The target is a HEPN domain-containing protein from unclassified Roseateles.

Target sequence, possibly a single domain: MSVSSRNLFTLARSLSTSTDEATLRAAISRAYYAAYHRCLDWERQLPRRGSDTGVHGVHACLISRLESPHRHCSPLQAQRSKAIGKQLREQRDRRTFADYSIHGHLPRQFVSAQLTSTADLLKQCDQSNGSPRSGKRRTR

Starting antibody Fv, with heavy (HC) and light (LC) chains each numbered sequentially: VH: QVKLQQSGAEFVKAGASVKLSCKTSGYTFTDINIHWVKQSPGQGLEWIGEIDNGKGKTNYNQKFKGKATLTVDKSSSTAYMHLNSLTSEDSAVYYCTSMLNLRISWGQGTTVTVSS VL: DIELTQSPLSLPVSLGDQASISCTSSQSLQISEDLSLLHWYLQKPGQSPKLLIYTASNRASGVPDRFSGSGSGTDFTLKISRVEAADLGIYFCSQILQLPWTFGGGTKLEIK

Modelled complex:
Amino acid sequence: MSVSSRNLFTLARSLSTSTDEATLRAAISRAYYAAYHRCLDWERQLPRRGSDTGVHGVHACLISRLESPHRHCSPLQAQRSKAIGKQLREQRDRRTFADYSIHGHLPRQFVSAQLTSTADLLKQCDQSNGSPRSGKRRTR
Amino acid sequence: QVKLQQSGAEFVKAGASVKLSCKTSGYTFTDINIHWVKQSPGQGLEWIGEIDNGKGKTNYNQKFKGKATLTVDKSSSTAYMHLNSLTSEDSAVYYCTSMLNLRISWGQGTTVTVSS
Amino acid sequence: DIELTQSPLSLPVSLGDQASISCTSSQSLQISEDLSLLHWYLQKPGQSPKLLIYTASNRASGVPDRFSGSGSGTDFTLKISRVEAADLGIYFCSQILQLPWTFGGGTKLEIK
Repeated sequence: MSVSSRNLFTLARSLSTSTDEATLRAAISRAYYAAYHRCLDWERQLPRRGSDTGVHGVHACLISRLESPHRHCSPLQAQRSKAIGKQLREQRDRRTFADYSIHGHLPRQFVSAQLTSTADLLKQCDQSNGSPRSGKRRTR
Repeated sequence: QVKLQQSGAEFVKAGASVKLSCKTSGYTFTDINIHWVKQSPGQGLEWIGEIDNGKGKTNYNQKFKGKATLTVDKSSSTAYMHLNSLTSEDSAVYYCTSMLNLRISWGQGTTVTVSS
Repeated sequence: DIELTQSPLSLPVSLGDQASISCTSSQSLQISEDLSLLHWYLQKPGQSPKLLIYTASNRASGVPDRFSGSGSGTDFTLKISRVEAADLGIYFCSQILQLPWTFGGGTKLEIK
């Protein structure tokens, strides 16, 4: 059994109708993981990974690579990679607050901001990178 | 992005009350919290309290309980702070603020001057 | 309440100098390996605070790269590599880990 990024986002939207703060914090977390996993898949379509030199942790590394695209990326690929990385960083920071700042008061706009940001990021990742033909990328 | 537009300067006598306003735009009003901050020369920056614009739930700094009352009017997308029983110690600049993406947006501030 | 202590309270400089401002928290502001909930602001006379650095090390939009923030946990530093006249004013740190939000006492950056 497996789940898609869209399944995680659907769960997040379902949880977001709650009045319970713990449930709303879970909604933010599920939406973030939908975005995170979709970005991992999107990154695989690039000709080369970006740089995560000196960075630790799978979330921070992905964000660093997206924000620092490889020079083999086309200008459009590089621009999109940087934009996606910046958005993912902001979503990761909201999720980190929601998951770990348990004594803090959750800002109300975090729920709506996260859901909107995740929807936008999933849409951006679904857009074509402009591959010229259905030939394979050059790989080895 | 949240935009916060505050009401104009207030010049009031000690013992009176004042109601400060904070009109919001650029985001769904009922989806945000508005925080209020006092800035005075002797005390610096002090958090007064917050209000959940959707539910009206408030949190107050203990120092300002009884002094400040936070309310909202959803129909005008405006948050209010009422300050009662004013003294010279209440003379300050008052900011409304809101947090989005772990960053705080500030209104332009409202100066309150209390004369004896 | 979380107390934030800034040092120095006054920092006289010549234009072009490096400036360094410290903020120390009474308890950790760190919520993950790379996220501490501390902000830096510059306030000029008659203006609202302007965000410079959020979450210890991230520059706000439009902030020059001569501004840098560092530190985690309880000890944080704001550095200005080459002070310009536009940088003069009062610098505050603040924390958003918990309510009440609290602020440092300020550091006045001024010409010698």

All structures and binding effects here are computed estimates, untested by experiment.

We begin with HC L100F, HC L102E and LC L37F. These three leucines rest, respectively, against the target's Gln109, its Asp93, Phe97 and Phe110, and its Phe97. Predicted binding is sharply reduced, and no reliable pose emerges. A glutamate beside an acid and two aromatic rings is a plausible culprit, though either new phenylalanine could also crowd the site.

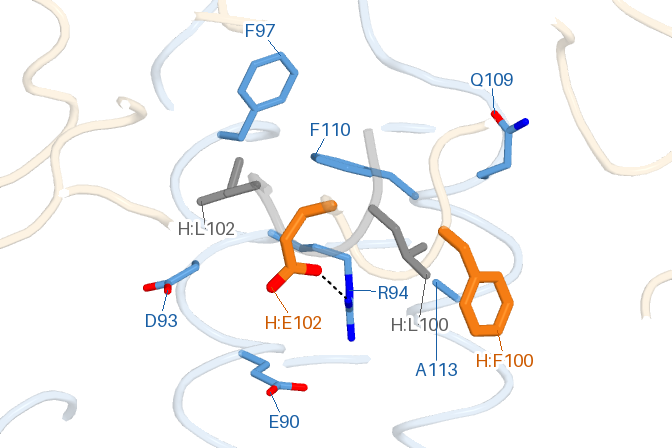
HC L102E and L100F near target Asp93, Phe97, Gln109 and Phe110, with old side chains gray, new ones orange and target residues blue. Each close-up shows one of several predicted models, with close polar atoms joined by dashes; some don't hold up in repeat predictions, and the text doesn't count them.

Back on the starting design, we try HC D31Y and LC D34M. HC Asp31 makes a backbone-to-backbone hydrogen bond with target Gln109, while LC Asp34 forms a salt bridge with Arg92. By the model, this mutant is far less likely to bind. It cannot be placed confidently, so tyrosine's bulk and the lost charge both remain suspects.

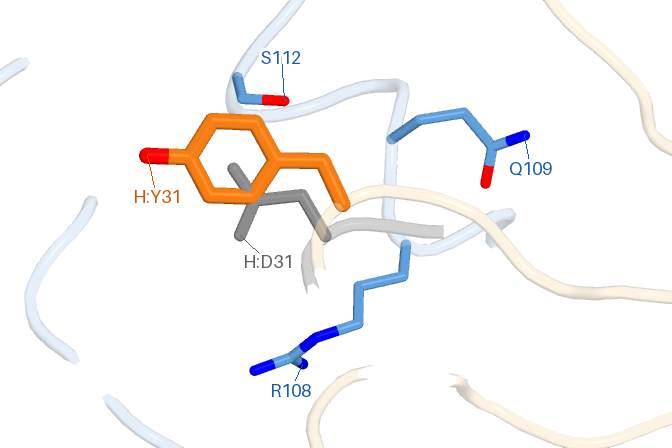
HC D31Y laid onto the earlier pose, near target Arg108, Gln109 and Ser112.

Now take HC T30Q, HC D31H and LC I31L. The two HC residues bond through their backbones to target Arg108 and Gln109, and LC Ile31 touches Thr96 and Phe97. Predicted binding is essentially unchanged. Both backbone bonds survive, HC His31 meets Ser112, and LC Leu31 extends to Tyr100 and Ser101, but we keep the starting design.

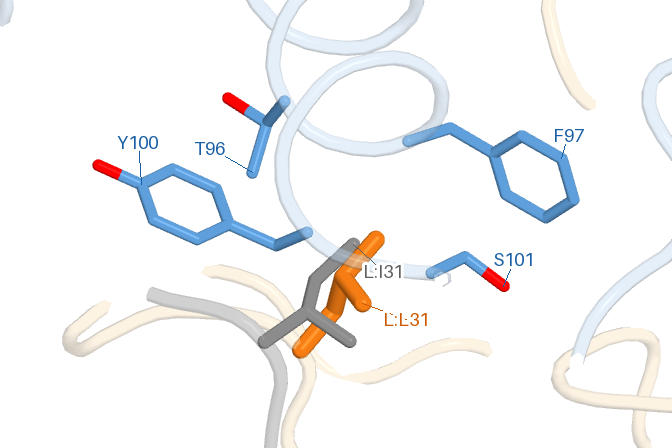
LC I31L beside target Thr96, Phe97, Tyr100 and Ser101.

The next mutant combines HC N33F, LC I31F and LC D34R. HC Asn33 bonds through its backbone to target Gln109, LC Ile31 lies on Thr96 and Phe97, and LC Asp34 pairs with Arg92. Predicted binding is much weaker, with no dependable pose. The new arginine might repel Arg92, or the rings might not fit.

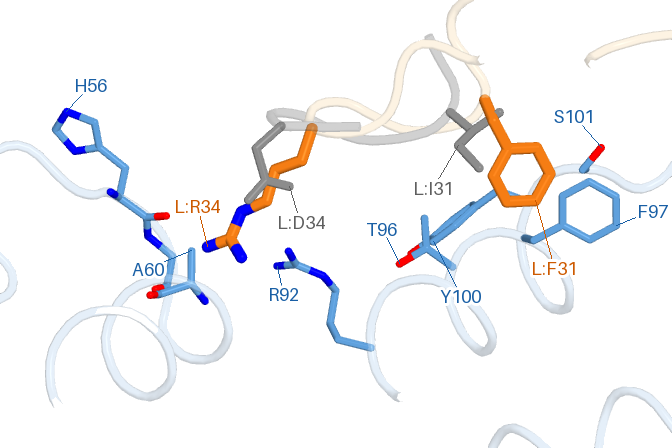
LC I31F and D34R laid onto the earlier pose, near target Arg92, Thr96 and Phe97.

Consider HC D52Y with LC N58R. HC Asp52 lies against target Arg108 in a salt bridge, whereas LC Asn58 has no lasting contact. Predicted binding improves, making this the best design so far. HC Tyr52 still lies against Arg108, and LC Arg58 gains a salt bridge to Asp93 despite approaching the positive Arg89. HC Asn33 also bonds to Arg108's backbone, and HC Lys55 no longer sits near that arginine's like charge. Either substitution could be responsible.

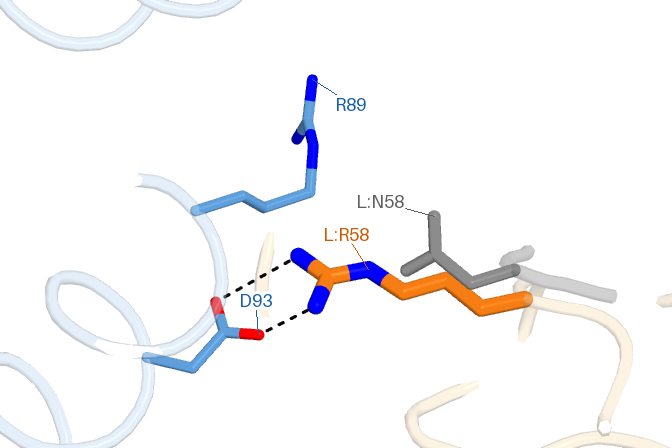
LC N58R with target Arg89 and Asp93.

On that design we test HC N33Q and LC L97Q. HC Asn33 bonds to target Arg108 and Gln109, and the backbone of LC Leu97 to Ser101. The mutant is about as likely to bind, by the model, and is set aside. HC Gln33 preserves both bonds, presumably because it remains an amide, while LC Gln97 only grazes the target.

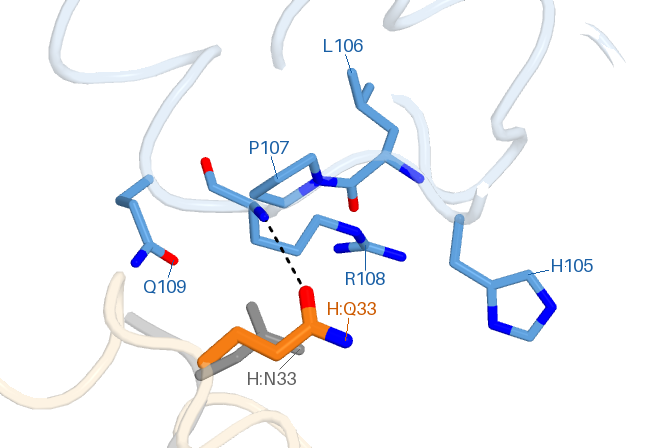
HC N33Q near target His105, Pro107, Arg108 and Gln109.

Next come HC D31A and LC R58L, replacing the aspartate whose backbone holds target Gln109 and the arginine that contacts Arg89 and Asp93. Predicted binding is weaker. HC Ala31 keeps the backbone bond, but LC Leu58 loses steady contact, which points to the missing Asp93 salt bridge as the likelier cause.

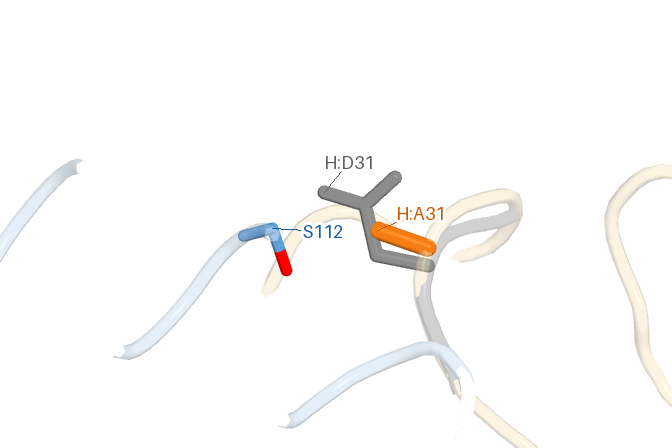
HC D31A beside target Ser112.

We then pair HC D31N, at the backbone link to target Gln109, with LC I31L, where isoleucine touches Thr96 and Phe97. Predicted binding stays about level, so neither is retained. The link holds and leucine again reaches Tyr100 and Ser101, although LC Leu35 slips off Asp93. A wider footprint is evidently no guarantee of a gain.

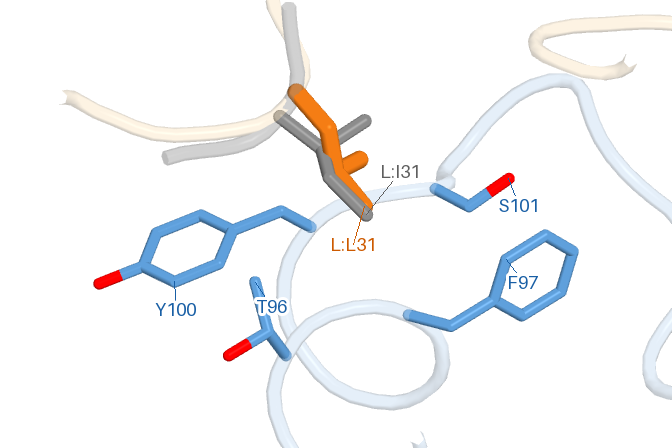
LC I31L against target Thr96, Phe97, Tyr100 and Ser101.

Another mutant carries HC N33L, HC L102F and LC I31Y. HC Asn33 bonds to target Arg108 and Gln109, HC Leu102 touches Asp93 and Phe110, and LC Ile31 covers Thr96 and Phe97. The model finds it far less likely to bind and offers no trustworthy pose. Like the earlier triple with HC N33F, it removes that amide and puts a ring at LC 31, so either may be poorly tolerated.

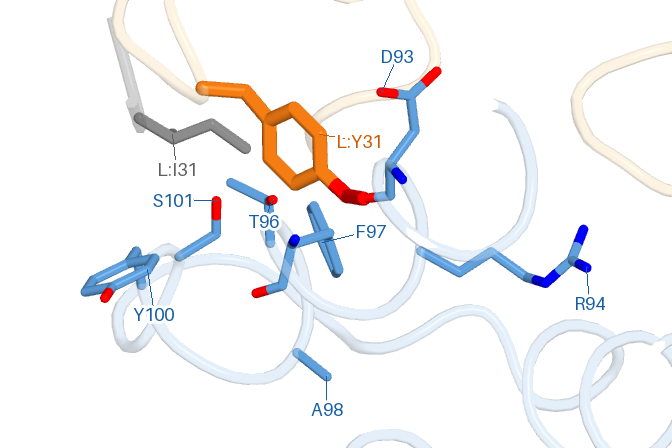
LC I31Y near target Thr96, Phe97, Tyr100 and Ser101.

Now two isoleucines become leucines, HC I32L and LC I31L. The first contacts target Gln109, the second Thr96 and Phe97. Predicted binding is stronger, and we carry both forward. HC Leu32 stays on Gln109, LC Leu31 adds Tyr100 and Ser101, and HC Asp31 gains a hydrogen bond to Ser112. Since LC I31L brought no gain in earlier combinations, HC Leu32 or the pairing may matter, perhaps by adjusting how the HC loop sits.

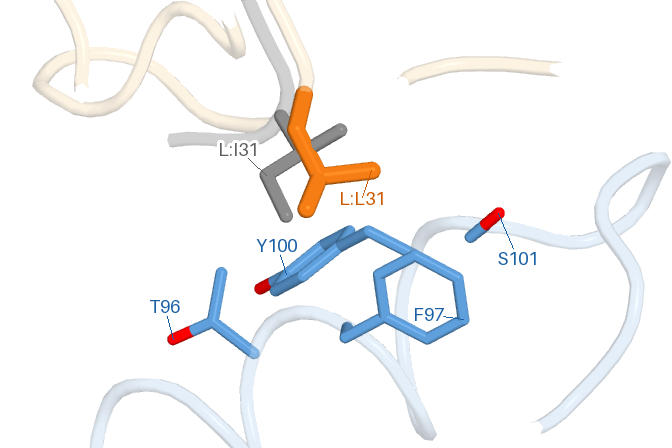
LC I31L with target Thr96, Phe97, Tyr100 and Ser101.

From there we try HC L102V and LC D34F. The leucine touches target Asp93, Phe97 and Phe110, and the aspartate pairs with Arg92. There is no real change in predicted binding, and the best design so far stands. Yet HC Val102 reaches only Asp93, and LC Phe34 finds no stable partner. The contacts do not explain this tolerance, but the Arg92 salt bridge looks dispensable here.

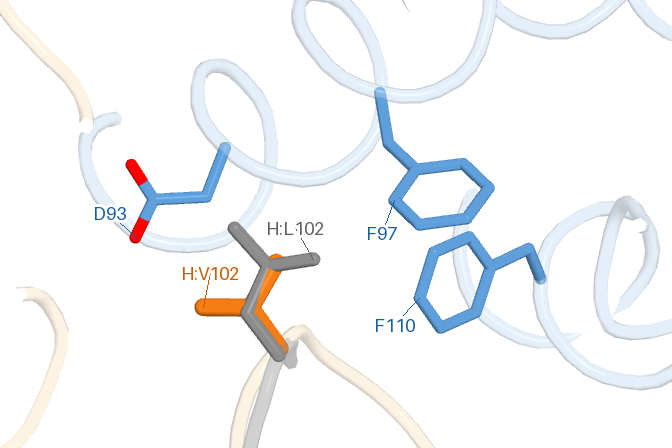
HC L102V near target Asp93, Phe97 and Phe110.

We turn to HC D31E, HC N101S and LC L97Y. HC Asp31 bonds to target Gln109 and Ser112, HC Asn101 touches Glu90 and bonds to Arg94, and LC Leu97 skims Ser101 and Gly104. Predicted binding is improved, and all three are adopted. HC Glu31 keeps the same contacts, the other two scarcely reach the target, and HC Leu100's backbone takes over bonding to Arg94. No clear reason for the gain emerges.

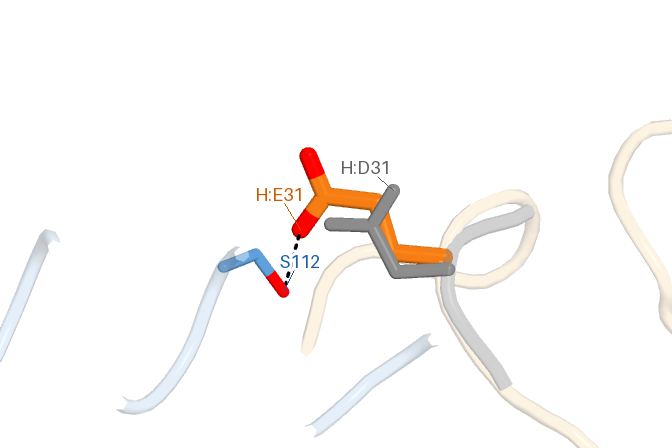
HC D31E next to target Ser112.

The following mutant restores an asparagine with HC S101N and adds HC L102F. The serine only brushes target Arg94 and Phe110, while the leucine rests on Asp93, Phe97 and Phe110. By the model it is more likely to bind, and it becomes the best design so far. HC Asn101 bonds to Arg94 and, through its backbone, Gln109. HC Phe102 adds Arg94 to the leucine's contacts, plausibly filling this partly aromatic patch better. Its earlier failure may therefore reflect the accompanying substitutions.

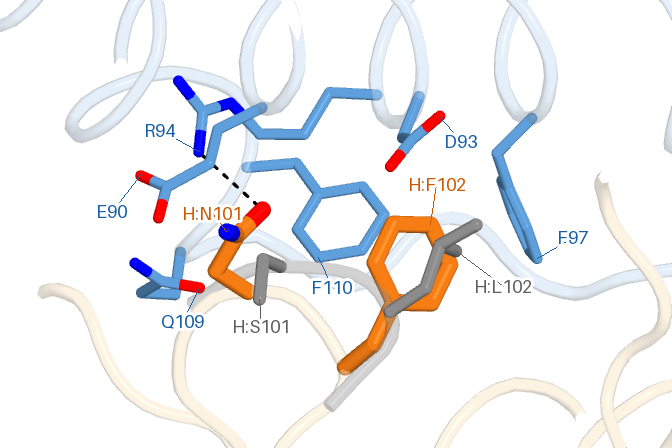
HC L102F and S101N among target Asp93, Arg94, Phe97, Gln109 and Phe110.

Next are HC E31W and HC L32S. The glutamate bonds to target Gln109 and Ser112, and the leucine leans on Gln109. Predicted binding falls steeply. HC Trp31 keeps the backbone bond but trades Ser112 for Arg108 and Val111, HC Ser32 loses steady contact, and HC Tyr27 loses its Ser112 bond. Together the substitutions seem to loosen this loop's grip.

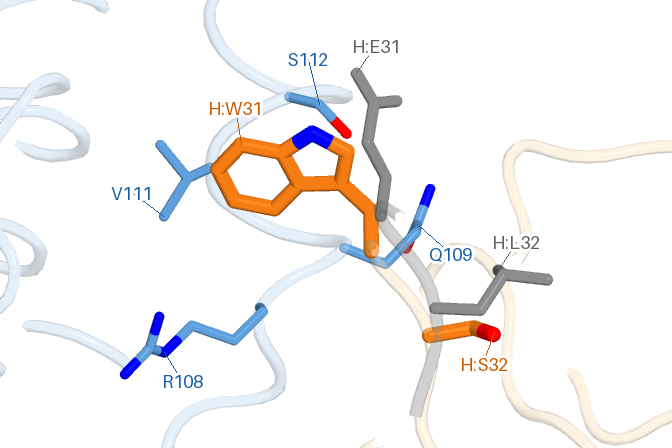
HC E31W and L32S near target Arg108, Gln109, Val111 and Ser112.

Now consider HC F102N with LC Y97F. The phenylalanine contacts target Asp93, Arg94, Phe97 and Phe110, whereas the tyrosine hardly meets Ser101 and Gly104. Predicted binding is far weaker, without a credible pose. Losing the nonpolar side chain at HC 102 is the likelier cause, echoing the mutant with glutamate there.

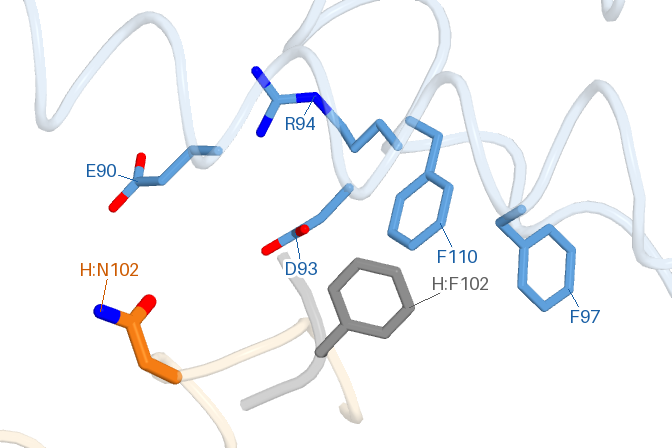
HC F102N laid onto the earlier pose, near target Asp93, Arg94, Phe97 and Phe110.

The best design overall thus carries HC D31E, I32L, D52Y and L102F with LC I31L, N58R and L97Y. Its interface is confidently modeled, and its predicted binding is far stronger than at the start.

Its sequence: VH: QVKLQQSGAEFVKAGASVKLSCKTSGYTFTELNIHWVKQSPGQGLEWIGEIYNGKGKTNYNQKFKGKATLTVDKSSSTAYMHLNSLTSEDSAVYYCTSMLNFRISWGQGTTVTVSS VL: DIELTQSPLSLPVSLGDQASISCTSSQSLQLSEDLSLLHWYLQKPGQSPKLLIYTASRRASGVPDRFSGSGSGTDFTLKISRVEAADLGIYFCSQIYQLPWTFGGGTKLEIK

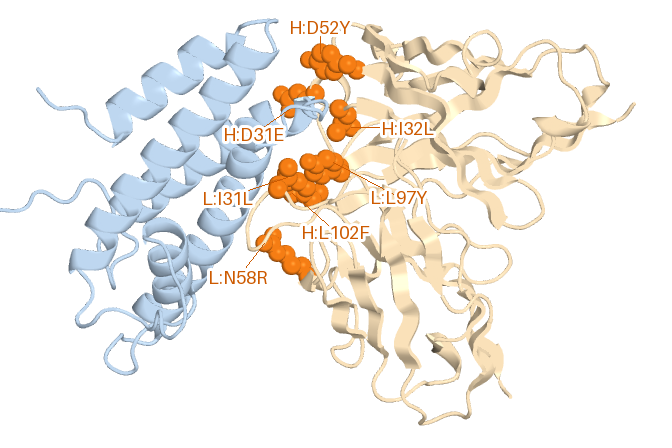
The final complex, with the target pale blue, the binder pale orange and side chains that differ from the start as orange spheres.

So what does this target want? The predictions favor nonpolar cover for its Phe97, Phe110 and Tyr100: phenylalanine at HC 102, where leucine and valine are also tolerated, and leucines at LC 31 and 37. Around target Arg108, Gln109 and Ser112, they favor tyrosines at HC 27 and 52, a modest polar residue such as glutamate at HC 31, leucines at HC 32 and 100, and an amide at HC 33. Arginine at LC 58 suits target Asp93, and asparagine at HC 101 offers Arg94 a hydrogen bond, though serine is tolerated.

They argue against polar residues at HC 102, large aromatics at HC 31 or LC 31, nonpolar replacements at HC 33, and stripping away the contacts of HC 32 or LC 58. Every mutant changed several positions at once, so each preference remains an inference.